The four helix bundle protein targeted here poses a problem of mixed chemistry. Its site interleaves aliphatic and aromatic side chains with aspartates, glutamates and lysines, so a binder must cover nonpolar surface without stripping water from charges it cannot compensate.

Target sequence: MSDKFVKFEDWEKTVPDFIKKDSLWESLYYRVALYLYDLVWDDCEILQKDFRAKNNVGQVVRSSGGISANMEEAAGRGIGTPDYVRILKISLDEIRETRGWYYRSRHALPSELLEHRFKVIDRLKALVVNTLNSHKGNLGKKK

Starting binder, a nanobody numbered sequentially along its chain: QVQLVESGGGLVQPGRSLRLSCAASGYISRSRRRAWYRQAPGKQRELVASISSFGFTYYADSVKGRFTISRDNGKNTVYLQMNSLKPEDTAVYYCNVFLGYYWGQGTQVTVSS

Computed backbone of the complex, before any changes:
């Protein structure tokens, strides 16, 4: 990973303590989701300057924001419940959509930036899939 | 595209002060956080300080109480006031629109007798 990119660990240090007091902050997938959203926010400054790519700004802001917003809603339903799992799957759908918007935006973004963002997105996807798998037994009984 | 130009570096004796400035050309949203990093020879670049659009700050433990970050959104400029400088503060200092892809060329700060 190029030294040009602000690391997750540096981003994490700058998050205000009043945000970190929420128990959801203890979940790595939530912290990575918020880091990704801030990266999307910055990347949209590049996208907005290209008259074709600016049409992707609203889409990727919505999809990437939906990742963490659905994690917040899922946590509110009670971790491990069927509703938690259902809503966390919506976050996974948003991760996949966000990945798609980065690929569609490839014509307007530097290649090493894209590589970094795909690595962050794929890390986040893996964290969410692993979390869903840890609750798979609870849903596998519903038939 | 945003261009960042750091200034205010130099050679100073230990215990003295310097004020770094980072002027930005081009558009930067007022909501963007601003940051200072530094890199000493042979070391990894490290985050020194950041400031949010509403004034929330972060400082590395090594500079707390000695360095102060501030911003002037009207001038599109961020500052780093460095007091009680020590030889270990010797580095190239870079400003960054936090999480941004582009960096300035940096300004050298050397603290030596």
């Amino acid at each position: 990973m190029s030294d040009k990119f602000v690391k997750f660990e540096d981003w994490e240090k700058t998050v205000p303590d009043f945000i970190k007091k929420d128990s959801l902050w203890e979940s790595l997938y939530y912290r990575v989701a918020l880091y990704l959203y801030d990266l999307v926010w910055d990347d949209c400054e590049i996208l907005q300057k290209d008259f074709r790519a600016k049409n992707n700004v609203g889409q990727v802001v919505r999809s990437s924001g939906g990742i963490s917003a659905n994690m917040e809603e899922a946590a509110g339903r009670g971790i491990g419940t069927p509703d938690y799992v259902r809503i966390l799957k919506i976050s996974l759908d948003e991760i996949r959509e966000t990945r798609g918007w980065y690929y569609r935006s490839r014509h307007a973004l530097p290649s090493e930036l894209l590589e970094h963002r795909f690595k962050v997105i794929d890390r986040l996807k893996a964290l969410v899939v692993n979390t869903l798998n840890s609750h798979k037994g609870n849903l596998g009984k519903k038939k | 595209q945003v261009q960042l130009v750091e200034s205010g570096g130099g050679l100073v004796q230990p215990g003295r002060s310097l004020r770094l400035s980072c002027a930005a050309s081009g558009y930067i949203s007022r909501s963007r956080r601003r940051a200072w990093y530094r890199q000493a020879p042979g070391k990894q670049r490290e985050l020194v300080a950041s400031i949010s659009s509403f004034g929330f700050t972060y400082y590395a433990d090594s500079v707390k109480g000695r360095f102060t970050i501030s911003r002037d959104n009207g001038k599109n400029t961020v500052y780093l006031q460095m007091n009680s400088l020590k030889p270990e503060d010797t580095a190239v200092y870079y400003c960054n629109v936090f999480l941004g892809y582009y960096w300035g060329q940096g300004t050298q700060v050397t603290v030596s007798s």

All structures and binding outcomes below are computed predictions, not experimental measurements. Each design modifies the parent sequence, meaning the best one so far. Replacements always belong to the binder, whose positions 27–33 lie in the CDR1 loop, 54–58 in CDR2 and 98–101 in CDR3.

## Design 1

When Y58N and G100A are introduced into the starting sequence, predicted binding declines. Asparagine hydrogen-bonds to the backbone of target K13 but gives up the ring's packing there, while alanine, like glycine, makes little contact. Binder R32 also loses its salt bridge to target E45, so either loss may contribute.

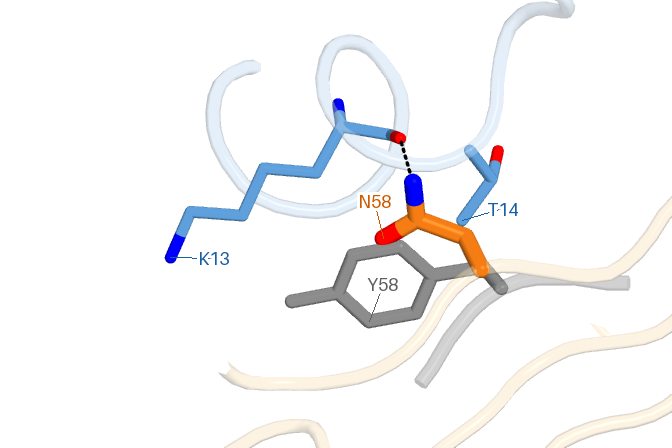
Y58N beside target K13 and T14, with the old side chain gray, the new one orange and target residues blue. The close-ups each come from a single predicted structure, whose polar contacts are dashed; a bond that most other predictions lack is treated as absent in the text.

## Design 2

Y58E with G100H appears strongly detrimental to predicted binding. The complex cannot be modelled reliably, so no new contacts explain the result, although the ring that covers target K13 and T14 is again absent.

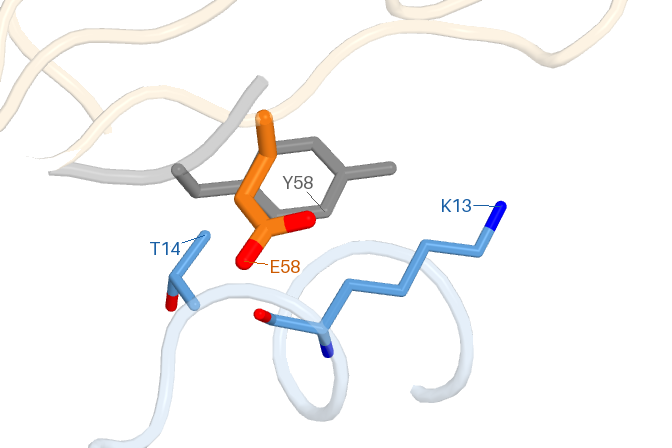
Y58E with target K13 and T14.

## Design 3

Variant R32M/Y101G shows a gain in predicted affinity and becomes the parent sequence. Methionine lies against target D42 and E45 without arginine's salt bridges, and glycine gives up most of tyrosine's contact with target K4, F5, P110, E112 and L113. Binder S29 gains a hydrogen bond to target E45, and framework Y37 settles against target D10, suggesting that a better overall fit offsets the losses.

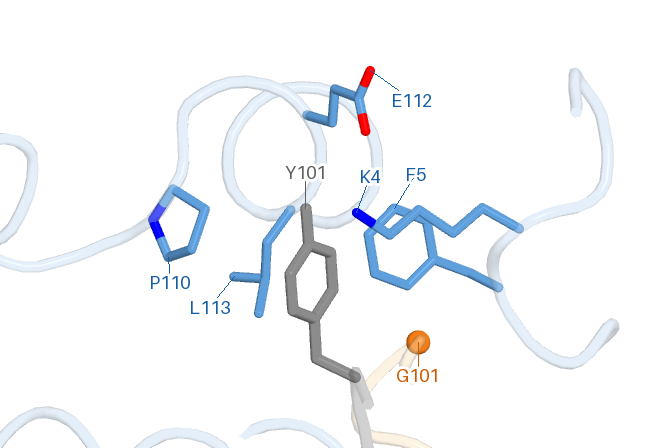
Y101G with target K4, F5, P110, E112 and L113.

## Design 4

It would seem that M32H and Y58Q leave predicted affinity much lower. Histidine keeps methionine's partners, target D42 and E45, whereas glutamine retains target T14 but loses K13. Reduced coverage of that helix may be responsible, though histidine's effect cannot be separated.

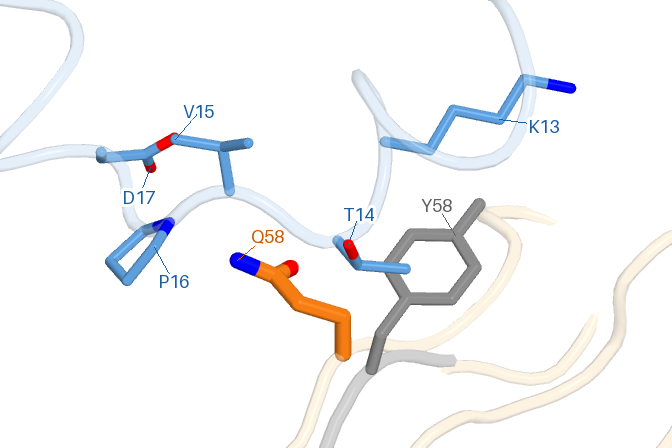
Y58Q beside target K13 through D17.

## Design 5

Judged against the parent sequence, S29R, S31H and G101F confer greatly diminished predicted binding. Arginine forms a salt bridge to target E45, and phenylalanine reaches target K4, F5, P110 and L113. These additions perhaps fail to repay the hydrogen bonds lost from binder S31, R33 and L99 to target E45, T14 and R117, respectively.

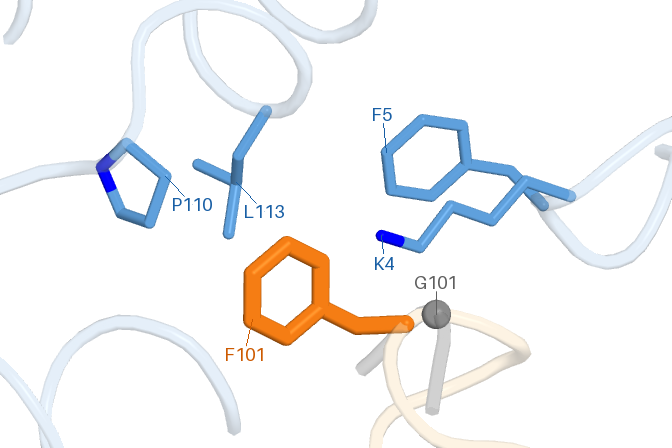
G101F with target K4, F5, P110 and L113.

## Design 6

When Y27V, L99I and G100P enter the parent sequence, predicted binding declines sharply. Valine still meets target K49, and proline adds packing against target F5 and L113. Isoleucine, however, leaves leucine's site at target V6, W11 and L39, touching only D42 and I46. Its branching near the backbone, or proline's rigidity, may redirect CDR3.

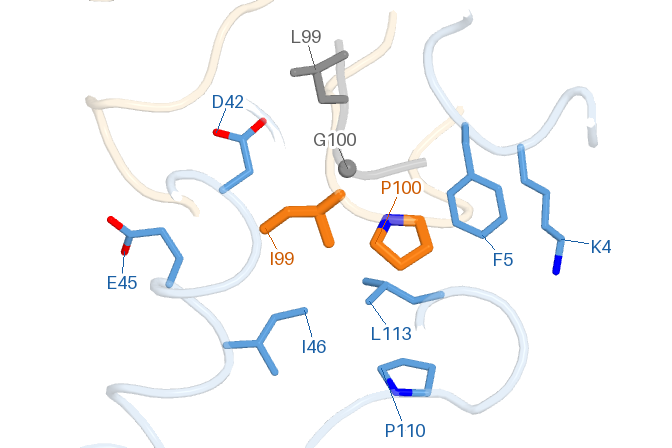
L99I and G100P near target F5, D42, I46 and L113, with the old binder superimposed on the new pose.

## Design 7

S29E with L99H appears highly detrimental to modelled binding. Glutamate replaces serine's hydrogen bond to target E45 with a nearby like charge, which is probably repulsive. Histidine preserves leucine's contacts and adds target Y35, but its polar ring may suit the nonpolar patch less well.

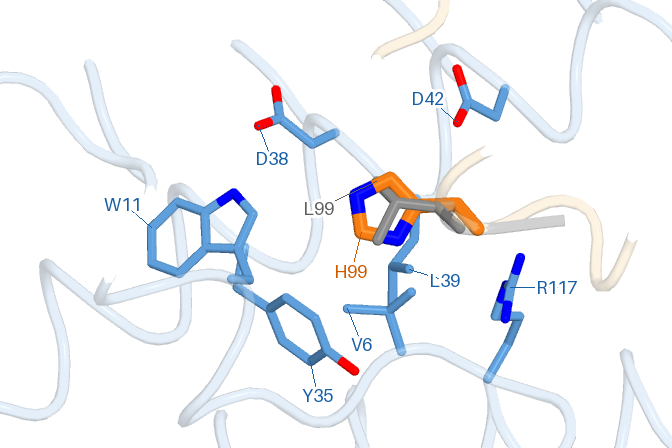
L99H among target V6, W11, Y35 and L39.

## Design 8

Variant Y58H/L99N shows a large loss in predicted affinity. Histidine maintains contact with target K13 and T14. Asparagine hydrogen-bonds to target D42 but no longer reaches V6, W11 or D38, suggesting that a polar bond is poor compensation for hydrophobic burial here.

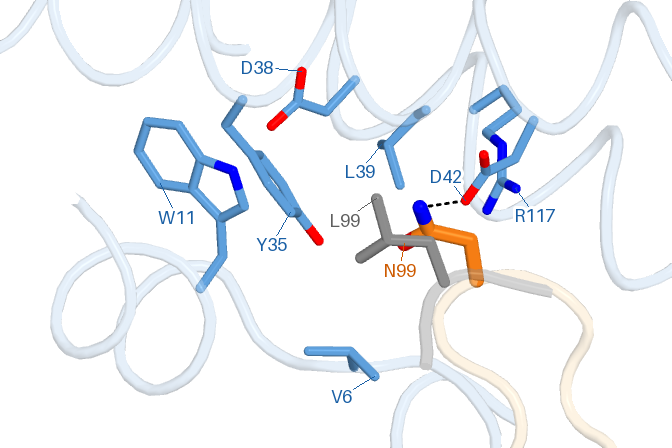
L99N with target V6, W11, L39 and D42.

## Design 9

It would seem that F56E and L99M leave computed affinity lower. Methionine keeps leucine's partners and adds target Y35. Glutamate still rests against target P16, but a carboxylate is plausibly a poorer match for proline than a phenyl ring is.

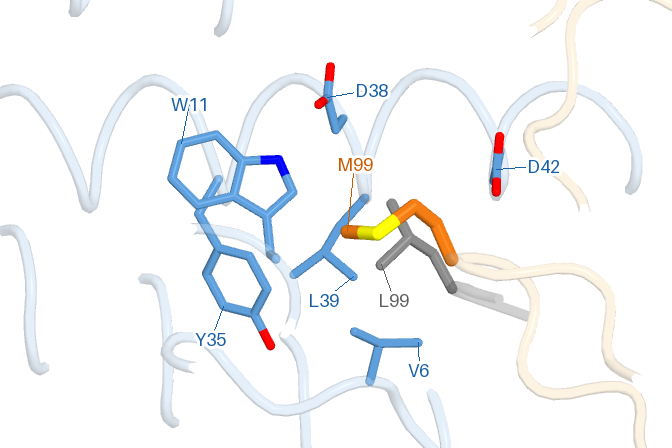
L99M with target V6, W11, Y35 and L39.

## Design 10

Relative to the parent sequence, Y27Q, F98L and L99Q confer much weaker predicted binding. Position 27 adds a backbone hydrogen bond with target K49, but position 98 withdraws from target V6, W11 and T14, and position 99 also loses W11. Uncovering that indole is a likely cost.

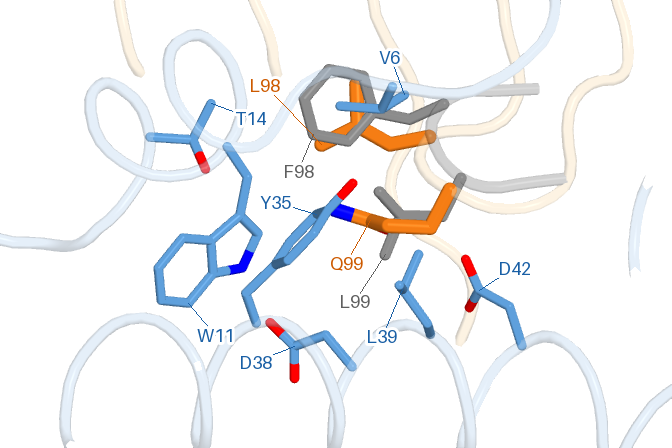
F98L and L99Q with target V6, W11, T14 and L39.

## Design 11

When S29N, Y58H and L99K are introduced, predicted binding falls steeply. No dependable arrangement of the complex emerges. Placing a charge in leucine's site, against target V6, W11 and L39, could be costly, but this remains conjecture.

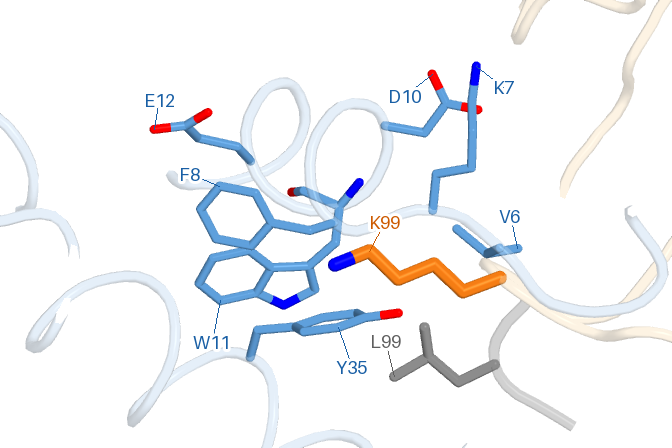
L99K near target V6, W11 and Y35, with the variant superimposed on the earlier pose.

## Design 12

F98G with L99Y appears beneficial to predicted binding, and both replacements are carried forward. Glycine surrenders phenylalanine's packing, while tyrosine covers target V6, W11, D38 and L39 and forms a backbone-to-backbone hydrogen bond with V6. Binder S31 also gains a hydrogen bond to target W41. Glycine may supply the room or flexibility its larger neighbour needs, although neither replacement is tested alone.

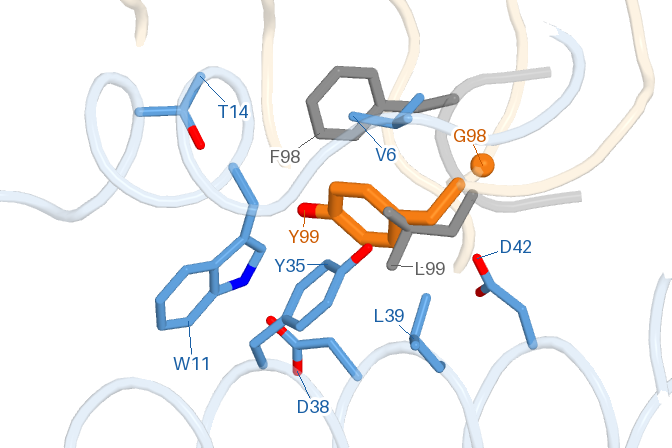
F98G and L99Y with target V6, W11, D38 and L39.

## Design 13

Variant F56G/G98A shows a large loss in computed affinity against the new parent sequence. Glycine abolishes the contact with target P16, while alanine presses more closely against target D42. Either the missing ring or a more constrained CDR3 could be responsible.

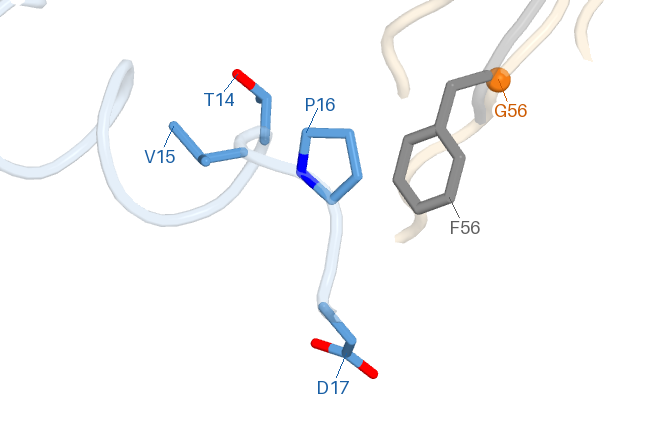
F56G beside target T14 through D17.

## Design 14

It would seem that Y58Q and Y99F leave predicted affinity far lower. The replacements remove the ring beside target K13 and T14 and the hydroxyl at binder position 99, but the modelled placement is too uncertain to show which contacts survive.

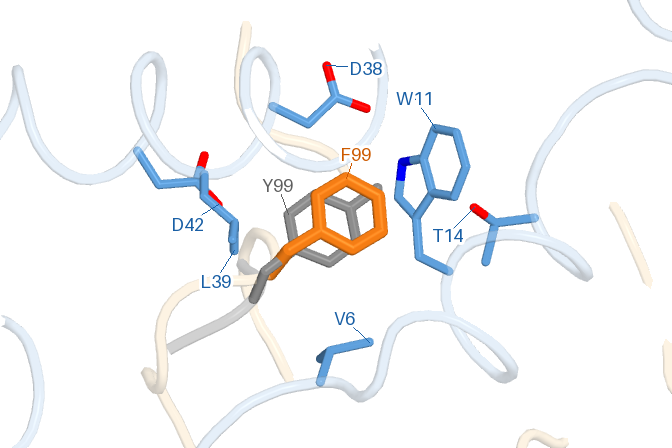
Y99F with target V6, W11, D38 and L39.

## Design 15

Judged against the parent sequence, F56N and Y58E confer greatly diminished predicted binding. The new contacts cannot be assigned. Both CDR2 rings give way to smaller polar groups, which presumably cover target K13, T14 and P16 less well.

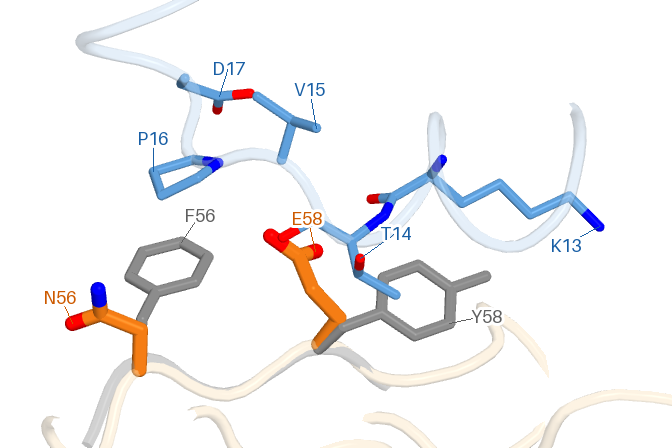
F56N and Y58E near target K13, T14 and P16, with the variant superimposed on the earlier pose.

## Design 16

When R33N, F54N and G101Y are introduced, predicted binding improves, and all three pass into the parent sequence. The asparagines replace marginal contacts and make no lasting ones. Tyrosine, unlike glycine, lies across target D42, D43, I46 and L113, hydrogen-bonding to D43 and to the backbone of both aspartates. This is largely different ground from that covered by the starting binder's Y101, perhaps because CDR3 has changed. These contacts plausibly help, though the asparagines may also contribute.

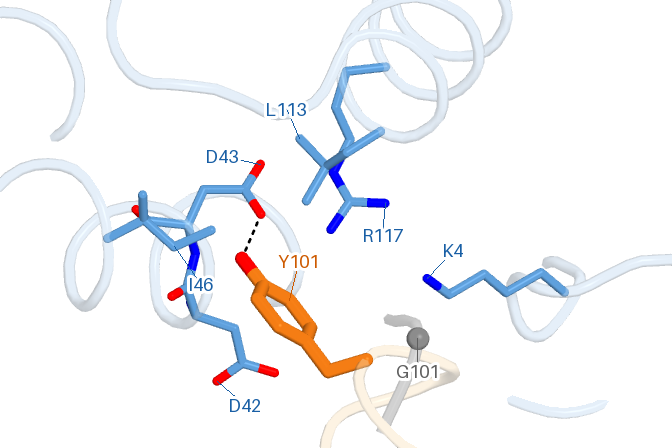
G101Y with target D42, D43, I46 and L113.

## Design 17

S29K with Y101K appears severely detrimental to predicted binding. No reliable structure is available to explain why. In the parent sequence these positions hydrogen-bond to target E45 and D43, respectively, so opposite charge alone seems an inadequate substitute for those interactions.

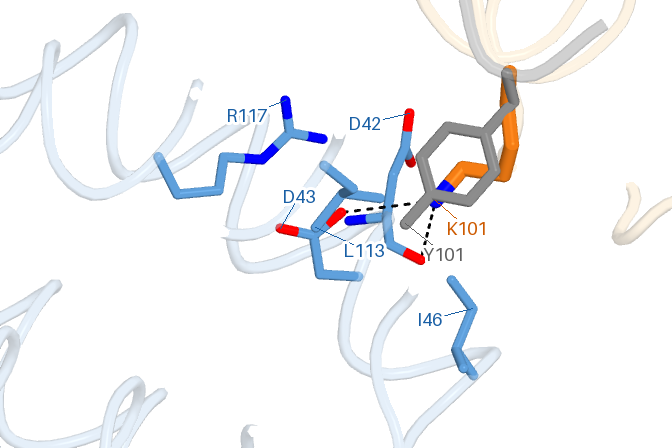
Y101K with target D42, D43, I46 and R117.

## Design 18

Variant G98A/Y99F shows a large loss in predicted affinity. Alanine again meets target D42. Phenylalanine keeps target V6 and W11 but loses L39, and binder Y37 loses its packing against target D10. The added methyl or the missing hydroxyl may shift how the binder sits.

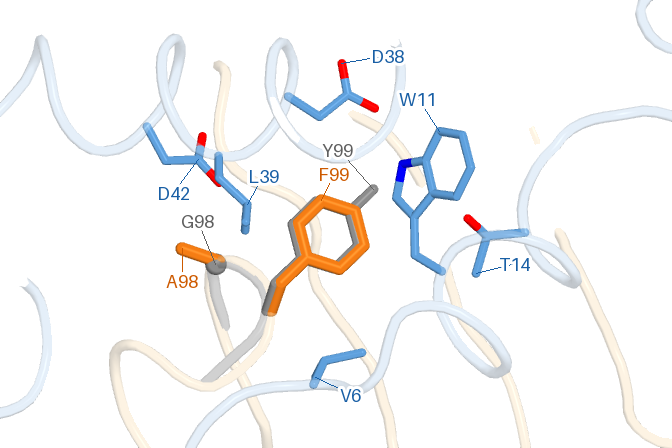
G98A and Y99F with target V6, W11, L39 and D42.

## What the predictions favor

Design 16 is the best overall, with far better predicted binding than the start. It carries R32M, R33N, F54N, F98G and L99Y, while position 101 has returned to tyrosine.

Final sequence: QVQLVESGGGLVQPGRSLRLSCAASGYISRSMNRAWYRQAPGKQRELVASISSNGFTYYADSVKGRFTISRDNGKNTVYLQMNSLKPEDTAVYYCNVGYGYYWGQGTQVTVSS

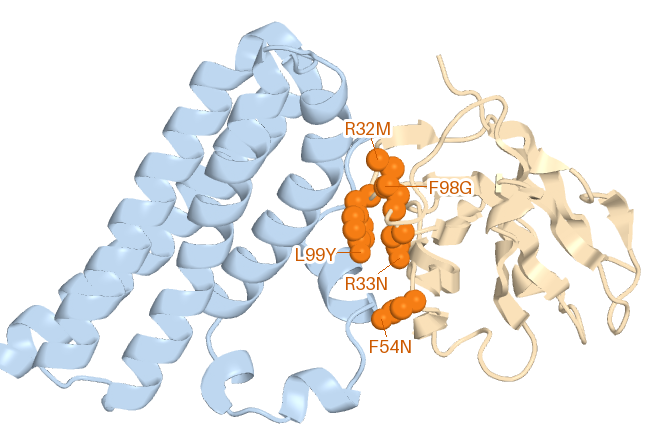
The final complex, with the target pale blue, the binder pale orange and side chains that differ from the start as orange spheres.

The predictions favor a CDR3 in which G98 adjoins Y99, whose ring covers target V6, W11 and L39, and in which Y101 combines packing with hydrogen bonds around target D42 and D43. In CDR2 they favor aromatic F56 against target P16 and F18, and Y58 against target K13 and T14. In CDR1, small polar S29 and S31 hydrogen-bond to target E45 and W41, while neutral M32 lies against target D42 and E45. Framework Y37 and L47 meet target D10, and framework R45 and W103 bond to the backbone of target D3 and K4.

Because every design combines replacements, these preferences are inferences. The predictions disfavor small or charged residues at binder positions 56 and 58, amides or charges at 99, and even the conservative G98A and Y99F in the combinations tried. They also give no support to adding charge of either sign opposite target E45, favoring neutral hydrogen-bond donors and close packing along this acidic surface.